Side-chain swaps in a nanobody against Cryptosporidium AP complex subunit sigma

The target is the AP complex subunit sigma from Cryptosporidium.

Target sequence: MIHFLLLQNIKGRTRFARWYTILTYKERKYLEEEIQIKIANIENQNISYFNIGNKKIVYKRFSNIYIIVGIDNNDNYLFASCLIQLIAEITQKRLQRISEIDIVYQSKRFSAIIDEIVMGGEVIDTSIPNILKRLRYI

Starting nanobody, numbered sequentially along the chain: EVQLVESGGGLVQAGESLRLSCAASGSDRPIAFWGWYRQPPGKQREGVAAILLGTATAYAESVKGRFAISKANAKNTVYLQMNSLRPEDTAVYYCKVLYKGRDYWGQGTQVTVSS

The two are predicted to dock like this:
Amino acid sequence: MIHFLLLQNIKGRTRFARWYTILTYKERKYLEEEIQIKIANIENQNISYFNIGNKKIVYKRFSNIYIIVGIDNNDNYLFASCLIQLIAEITQKRLQRISEIDIVYQSKRFSAIIDEIVMGGEVIDTSIPNILKRLRYI
Amino acid sequence: EVQLVESGGGLVQAGESLRLSCAASGSDRPIAFWGWYRQPPGKQREGVAAILLGTATAYAESVKGRFAISKANAKNTVYLQMNSLRPEDTAVYYCKVLYKGRDYWGQGTQVTVSS
């Protein structure tokens, strides 16, 4: 189960969020802050992960932005790694670049990409051609 | 109901290679998410490799450069090529797919690597 998807810049500022499980505002802020702190202590361009409570946080850096996925602690981080790569590939094809500026400037289009892949914490489509076809009218 | 059958396990010497197969049946659409997991003796099950067909692969750090996941053309089958095997790769290897929001597991195949 995917609990959330976040994009944070290298300063730890959240630029995009999707919360698929019910969390209070305080719980969301706690997770965002803890993720920022832990990522800052792990400076790495490769896929990485760590735990916060009962959640596994899987992330990868692209330019000046992190794509971050929260999953169940006992889930395989490799599927989250593949999901991050899928999101990155579609974003590259639709928005030309994966960067903070492009995602913020084109946030409606980025939201549409995410919503074609993940709904209710479940991956609903992984076909890049089908996803791109549905997105061309946005 | 999706069913998975793993095959290709066995006993080998350290440094040798094995190729595992995972064949899926019972799906009415292509399966995009495939993974290999292993459970070493007396340890918890751990992820080994995953493939999102058409785009991406991912590997556990302990197997990067030695193991390769791939898809068989025109078949609902993925492979795990395991090169330069070590005694610590000894485990029951499981295939897993994510299909229509549900996880499906195979029964497992034993891989034993002797020194």

Every structure and effect on binding described here is a computed estimate, and none has been measured.

1. The first design makes the swap Phe33Tyr in the binder's CDR1, where the phenylalanine rests against target Phe79. Against the incumbent, here the starting nanobody, Phe33Tyr is predicted to leave a poorer binder. The variant has no reliable placement on the target. Tyrosine adds only a hydroxyl, which suggests that a polar group is unwelcome on this greasy patch.

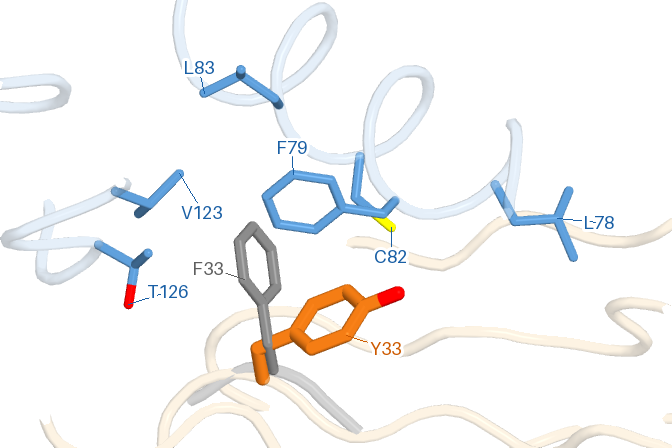
Phe33Tyr near target Phe79, Cys82 and Val123, with the old side chain gray, the new one orange and target residues blue. Each close-up shows one of several predicted models, with close polar atoms joined by dashes; the text goes by what most predictions agree on, which may be fewer bonds.

2. Ala56Pro changes a CDR2 residue that lies against target Gln85. For this variant, binding probably deteriorates, and its position on the target becomes uncertain. Proline restricts the backbone and removes an amide hydrogen, so it may distort the loop. The alanine stays.

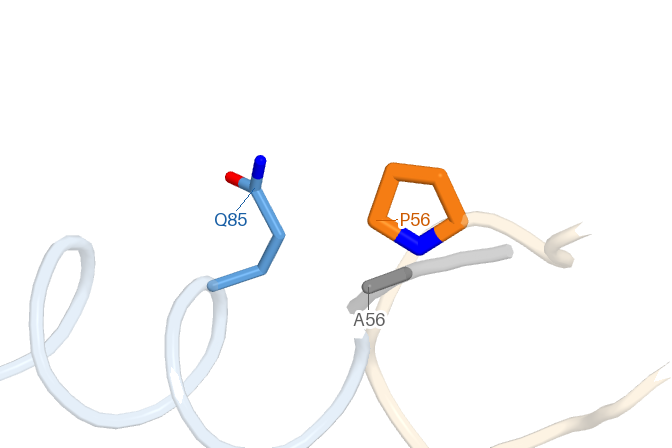
Ala56Pro beside target Gln85.

3. Leu98Asn alters a CDR3 residue with no consistent target contact. The variant shows essentially unchanged predicted binding. The asparagine only grazes target Glu122, apparently too lightly to matter, and the incumbent keeps its leucine.

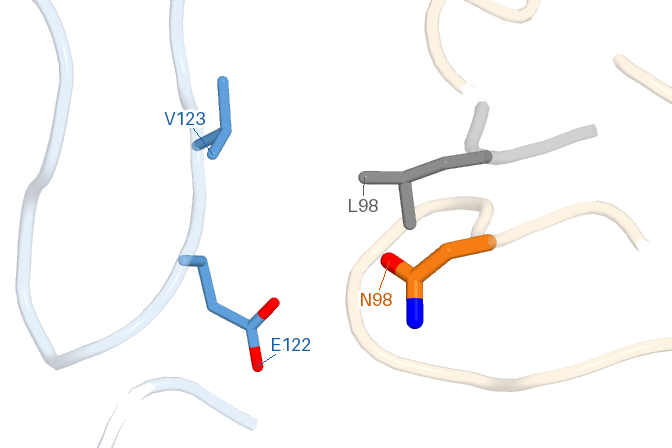
Leu98Asn near target Glu122 and Val123.

4. Ala32Tyr enlarges a CDR1 residue that just reaches target Thr126. With it in place, the target is predicted to be engaged better than by the incumbent. The tyrosine settles against Thr126, and binder Thr55 gains a hydrogen bond to that residue's backbone. The ring probably covers loop surface that a methyl group leaves open. This design becomes the incumbent.

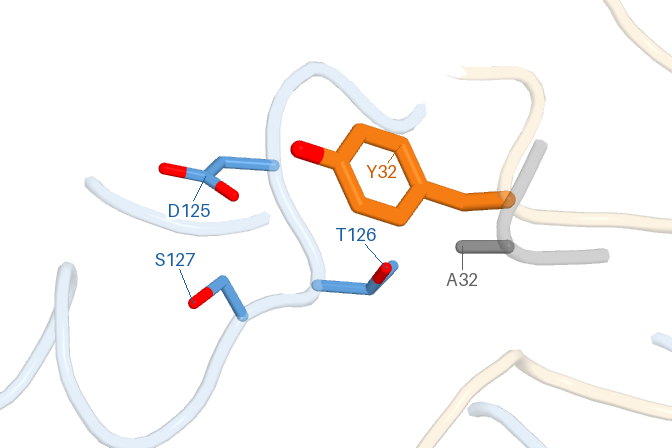
Ala32Tyr beside target Asp125, Thr126 and Ser127.

5. Ile51Val shortens a CDR2 residue in marginal contact with target Cys82. The swap is predicted to leave the binder about as good as the incumbent. Valine brushes target Phe79 and Cys82, so both side chains seem peripheral to the interface. Ile51 is retained.

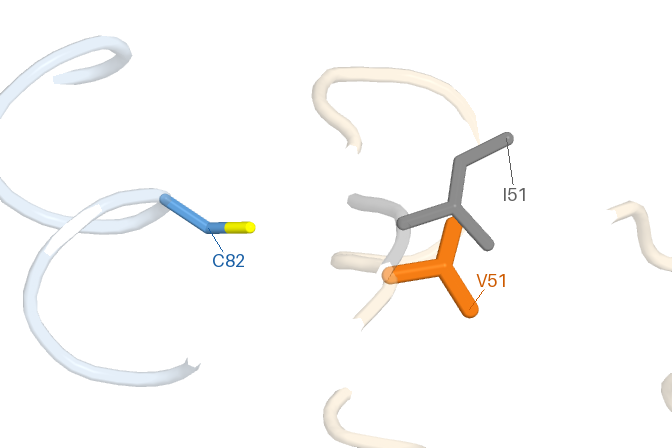
Ile51Val near target Cys82.

6. This design pairs Tyr32Ala, removing the ring that lies on target Thr126, with Gly54Asp, at a CDR2 position that has no regular target contact. Binding probably deteriorates, and no dependable binding arrangement emerges. Undoing the gain of design 4 could be explanation enough, so the aspartate's own effect is unknown. Neither swap is kept.

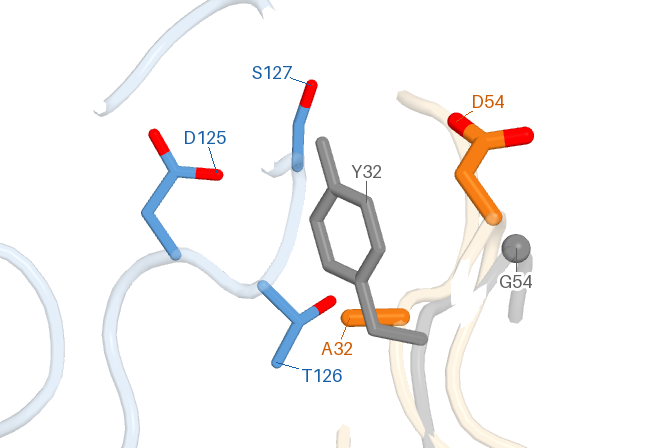
Tyr32Ala and Gly54Asp, with target Asp125, Thr126 and Ser127.

7. Leu52Tyr replaces a CDR2 leucine nestled among target Cys82, Leu86 and Thr126, while Leu98Ile changes the CDR3 leucine that lacks a steady partner. The variant shows greatly reduced predicted binding and cannot be placed with confidence. A bulky, hydroxyl-bearing ring in the leucine's niche is the likelier cause, since position 98 tolerates asparagine, but the swaps are not tested separately. Both are dropped.

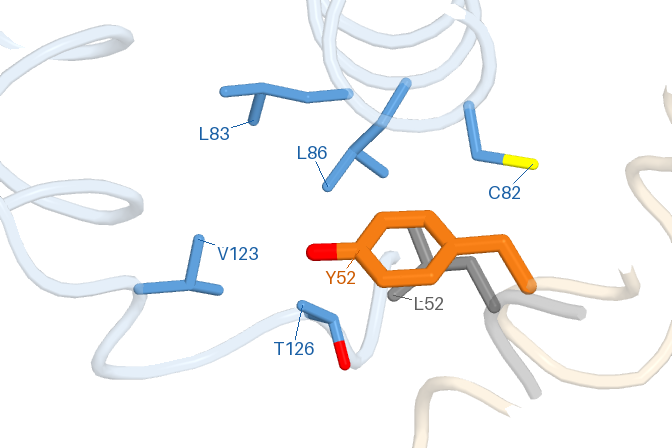
Leu52Tyr among target Cys82, Leu83, Leu86, Val123 and Thr126.

8. Tyr32Pro again replaces the CDR1 ring that covers target Thr126. With proline in place, the target is expected to be engaged worse than by the incumbent, and the modelled complex is uncertain. Like alanine, proline probably lacks the reach to cover the target loop, and it may also bend CDR1. Tyr32 remains.

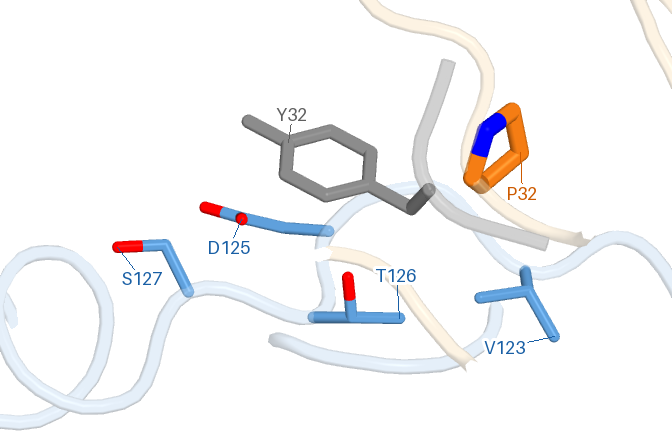
Tyr32Pro near target Val123, Asp125, Thr126 and Ser127.

9. Ala58Arg puts a long, charged side chain where a CDR2 methyl group meets target Leu78. Against the incumbent, it is predicted to leave a much poorer binder, with no well-defined fit to the target. The alanine probably sits too close to the target helix to leave room for arginine, whose charge also suits a leucine neighbour badly. Ala58 stays.

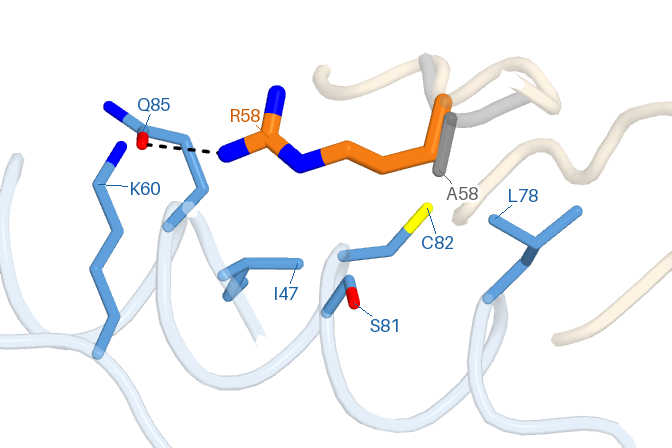
Ala58Arg with target Ile47, Lys60, Leu78, Ser81, Cys82 and Gln85.

10. Thr57Phe changes a CDR2 residue that skims target Cys82 and Gln85. For this variant, binding probably deteriorates sharply, and it finds no convincing position on the target. Such light contacts do not explain so large a loss, though threonine may help to hold CDR2 in shape. The swap is discarded.

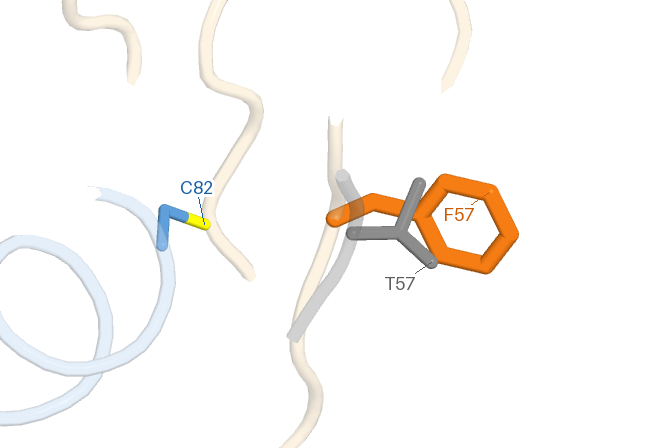
Thr57Phe near target Cys82.

11. Phe33His replaces the CDR1 ring that, in the incumbent, contacts target Phe79 and Val123. The variant shows far weaker predicted binding, without a trustworthy placement. Histidine, like tyrosine in design 1, keeps an aromatic ring but brings polar atoms, which are presumably costly to bury against these hydrocarbon side chains. The incumbent stands.

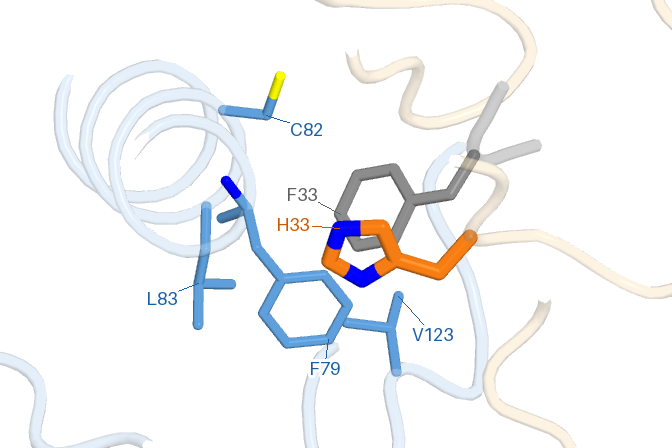
Phe33His facing target Phe79, Cys82, Leu83 and Val123.

12. Gly101Asn adds a side chain to a CDR3 residue that only brushes target Glu122. With it in place, the target is predicted to be engaged better than by the incumbent. The asparagine lies against target Met1, although binder Thr55 loses its hydrogen bond to the target's Thr126 backbone. A new foothold for CDR3 seems to outweigh that loss, and Asn101 joins Tyr32 in the incumbent.

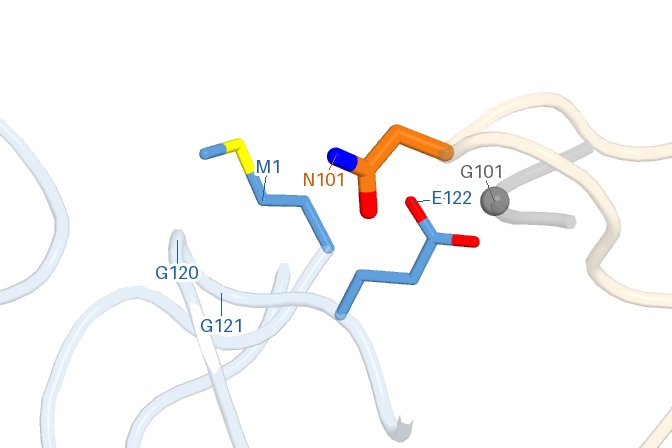
Gly101Asn near target Met1, Gly120, Gly121 and Glu122.

13. Thr55Phe replaces a CDR2 threonine that by now makes only glancing contact with target Glu89 and Ile128. Against the incumbent, the swap is predicted to leave a better binder. The ring spreads over target Gln85, Leu86 and Ile128, probably burying nonpolar surface that threonine covers poorly. Elsewhere, binder Tyr37 gains a hydrogen bond to target Asp75 and contact with Phe79, binder Leu98 reaches target Ile2, and binder Ala56 loses contact with target Cys82. Phe55 is carried forward.

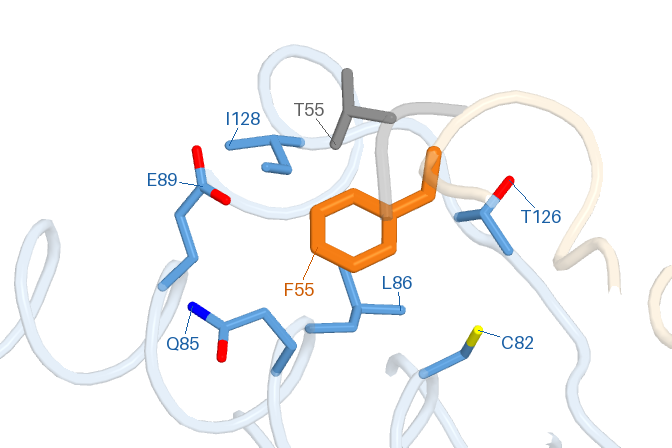
Thr55Phe with target Gln85, Leu86, Glu89 and Ile128.

14. Phe33Ile changes the CDR1 residue on target Phe79 and Val123, and Tyr59Met changes a CDR2 residue at the fringe of target Leu78. For this variant, binding probably improves. Both new residues keep their predecessors' partners. Binder Leu52 now reaches target Leu83, Leu98 meets target Met1, and Asn101 hydrogen-bonds to the target's Gly120 backbone. Meanwhile, binder Tyr37 gives up its links to target Asp75 and Phe79, and binder Lys96 also leaves Phe79. Isoleucine is nonpolar and smaller than phenylalanine, so it may let the surfaces settle together, but neither swap can be credited alone. Both enter the incumbent.

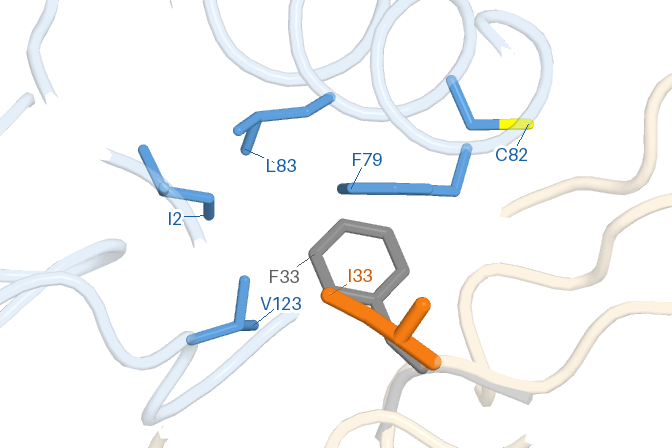
Phe33Ile with target Ile2, Phe79, Cys82, Leu83 and Val123.

15. Leu52Arg replaces the CDR2 leucine now surrounded by target Cys82, Leu83, Leu86, Val123 and Thr126, and Thr57Gly removes a side chain that grazes Cys82. The variant shows drastically reduced predicted binding, and its placement is unresolved. Burying a charge in that largely hydrophobic hollow is probably costly, and glycine may loosen CDR2, but their shares cannot be separated. Neither is kept.

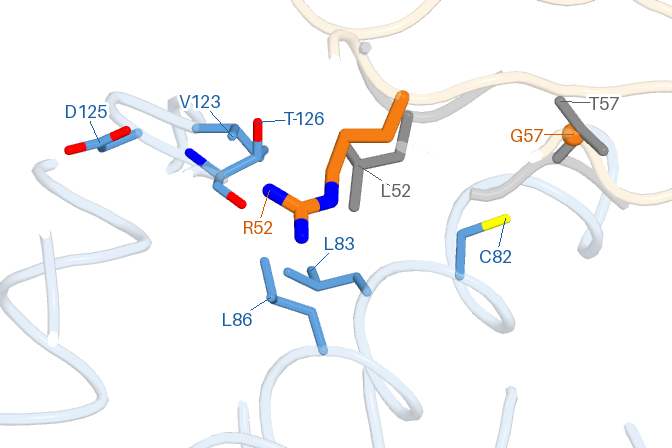
Leu52Arg and Thr57Gly, with the variant laid onto the earlier design's pose, near target Cys82, Leu83, Leu86, Val123 and Thr126.

The best overall is design 14, which carries Ala32Tyr, Phe33Ile, Thr55Phe, Tyr59Met and Gly101Asn. It is predicted to bind far better than the starting nanobody, through a confidently modelled interface.

Final sequence: EVQLVESGGGLVQAGESLRLSCAASGSDRPIYIWGWYRQPPGKQREGVAAILLGFATAMAESVKGRFAISKANAKNTVYLQMNSLRPEDTAVYYCKVLYKNRDYWGQGTQVTVSS

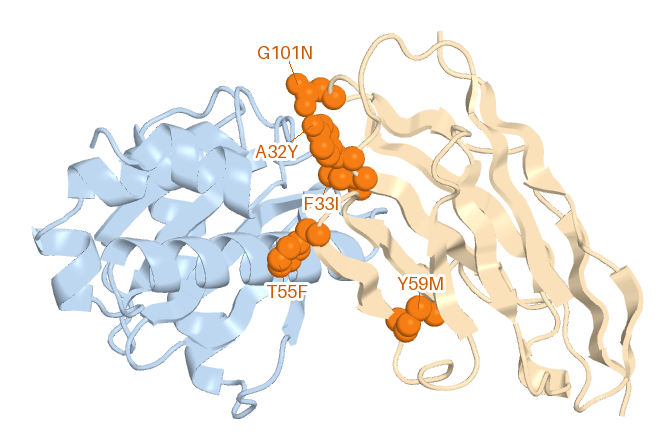
The whole final complex, with the target pale blue, the binder pale orange and the side chains that differ from the start as orange spheres.

The predictions favor a nonpolar core against the target helix spanning Leu78 to Leu86 and the nearby loop. That means a hydrophobic residue at binder position 33 on target Phe79 and Val123, leucine at 52 between helix and loop, phenylalanine at 55 over Leu86 and Ile128, and small alanines at 50 and 58 against Leu78.

Around this core, they favor side chains that combine contact with hydrogen bonding. Binder Tyr32 ends up lying along target Val123 to Thr126 and bonding to the Ile124 backbone, while binder Asn101 meets target Met1 and the Gly120 backbone. The final model also has hydrogen bonds from binder Tyr37 to the target's Asn76 backbone and from the binder's Leu53 backbone to target Thr126. Salt bridges join binder Arg29 to target Glu122 and binder Lys96 to target Asp75. Binder Asp103 sits near the like charges of target Asp72 and Asp75, a possible liability that is untested.

The predictions argue against polar rings at 33, proline at 32 or 56, arginine at 58 and phenylalanine at 57. They also disfavor bulky or charged replacements for Leu52, though that evidence comes only from paired swaps.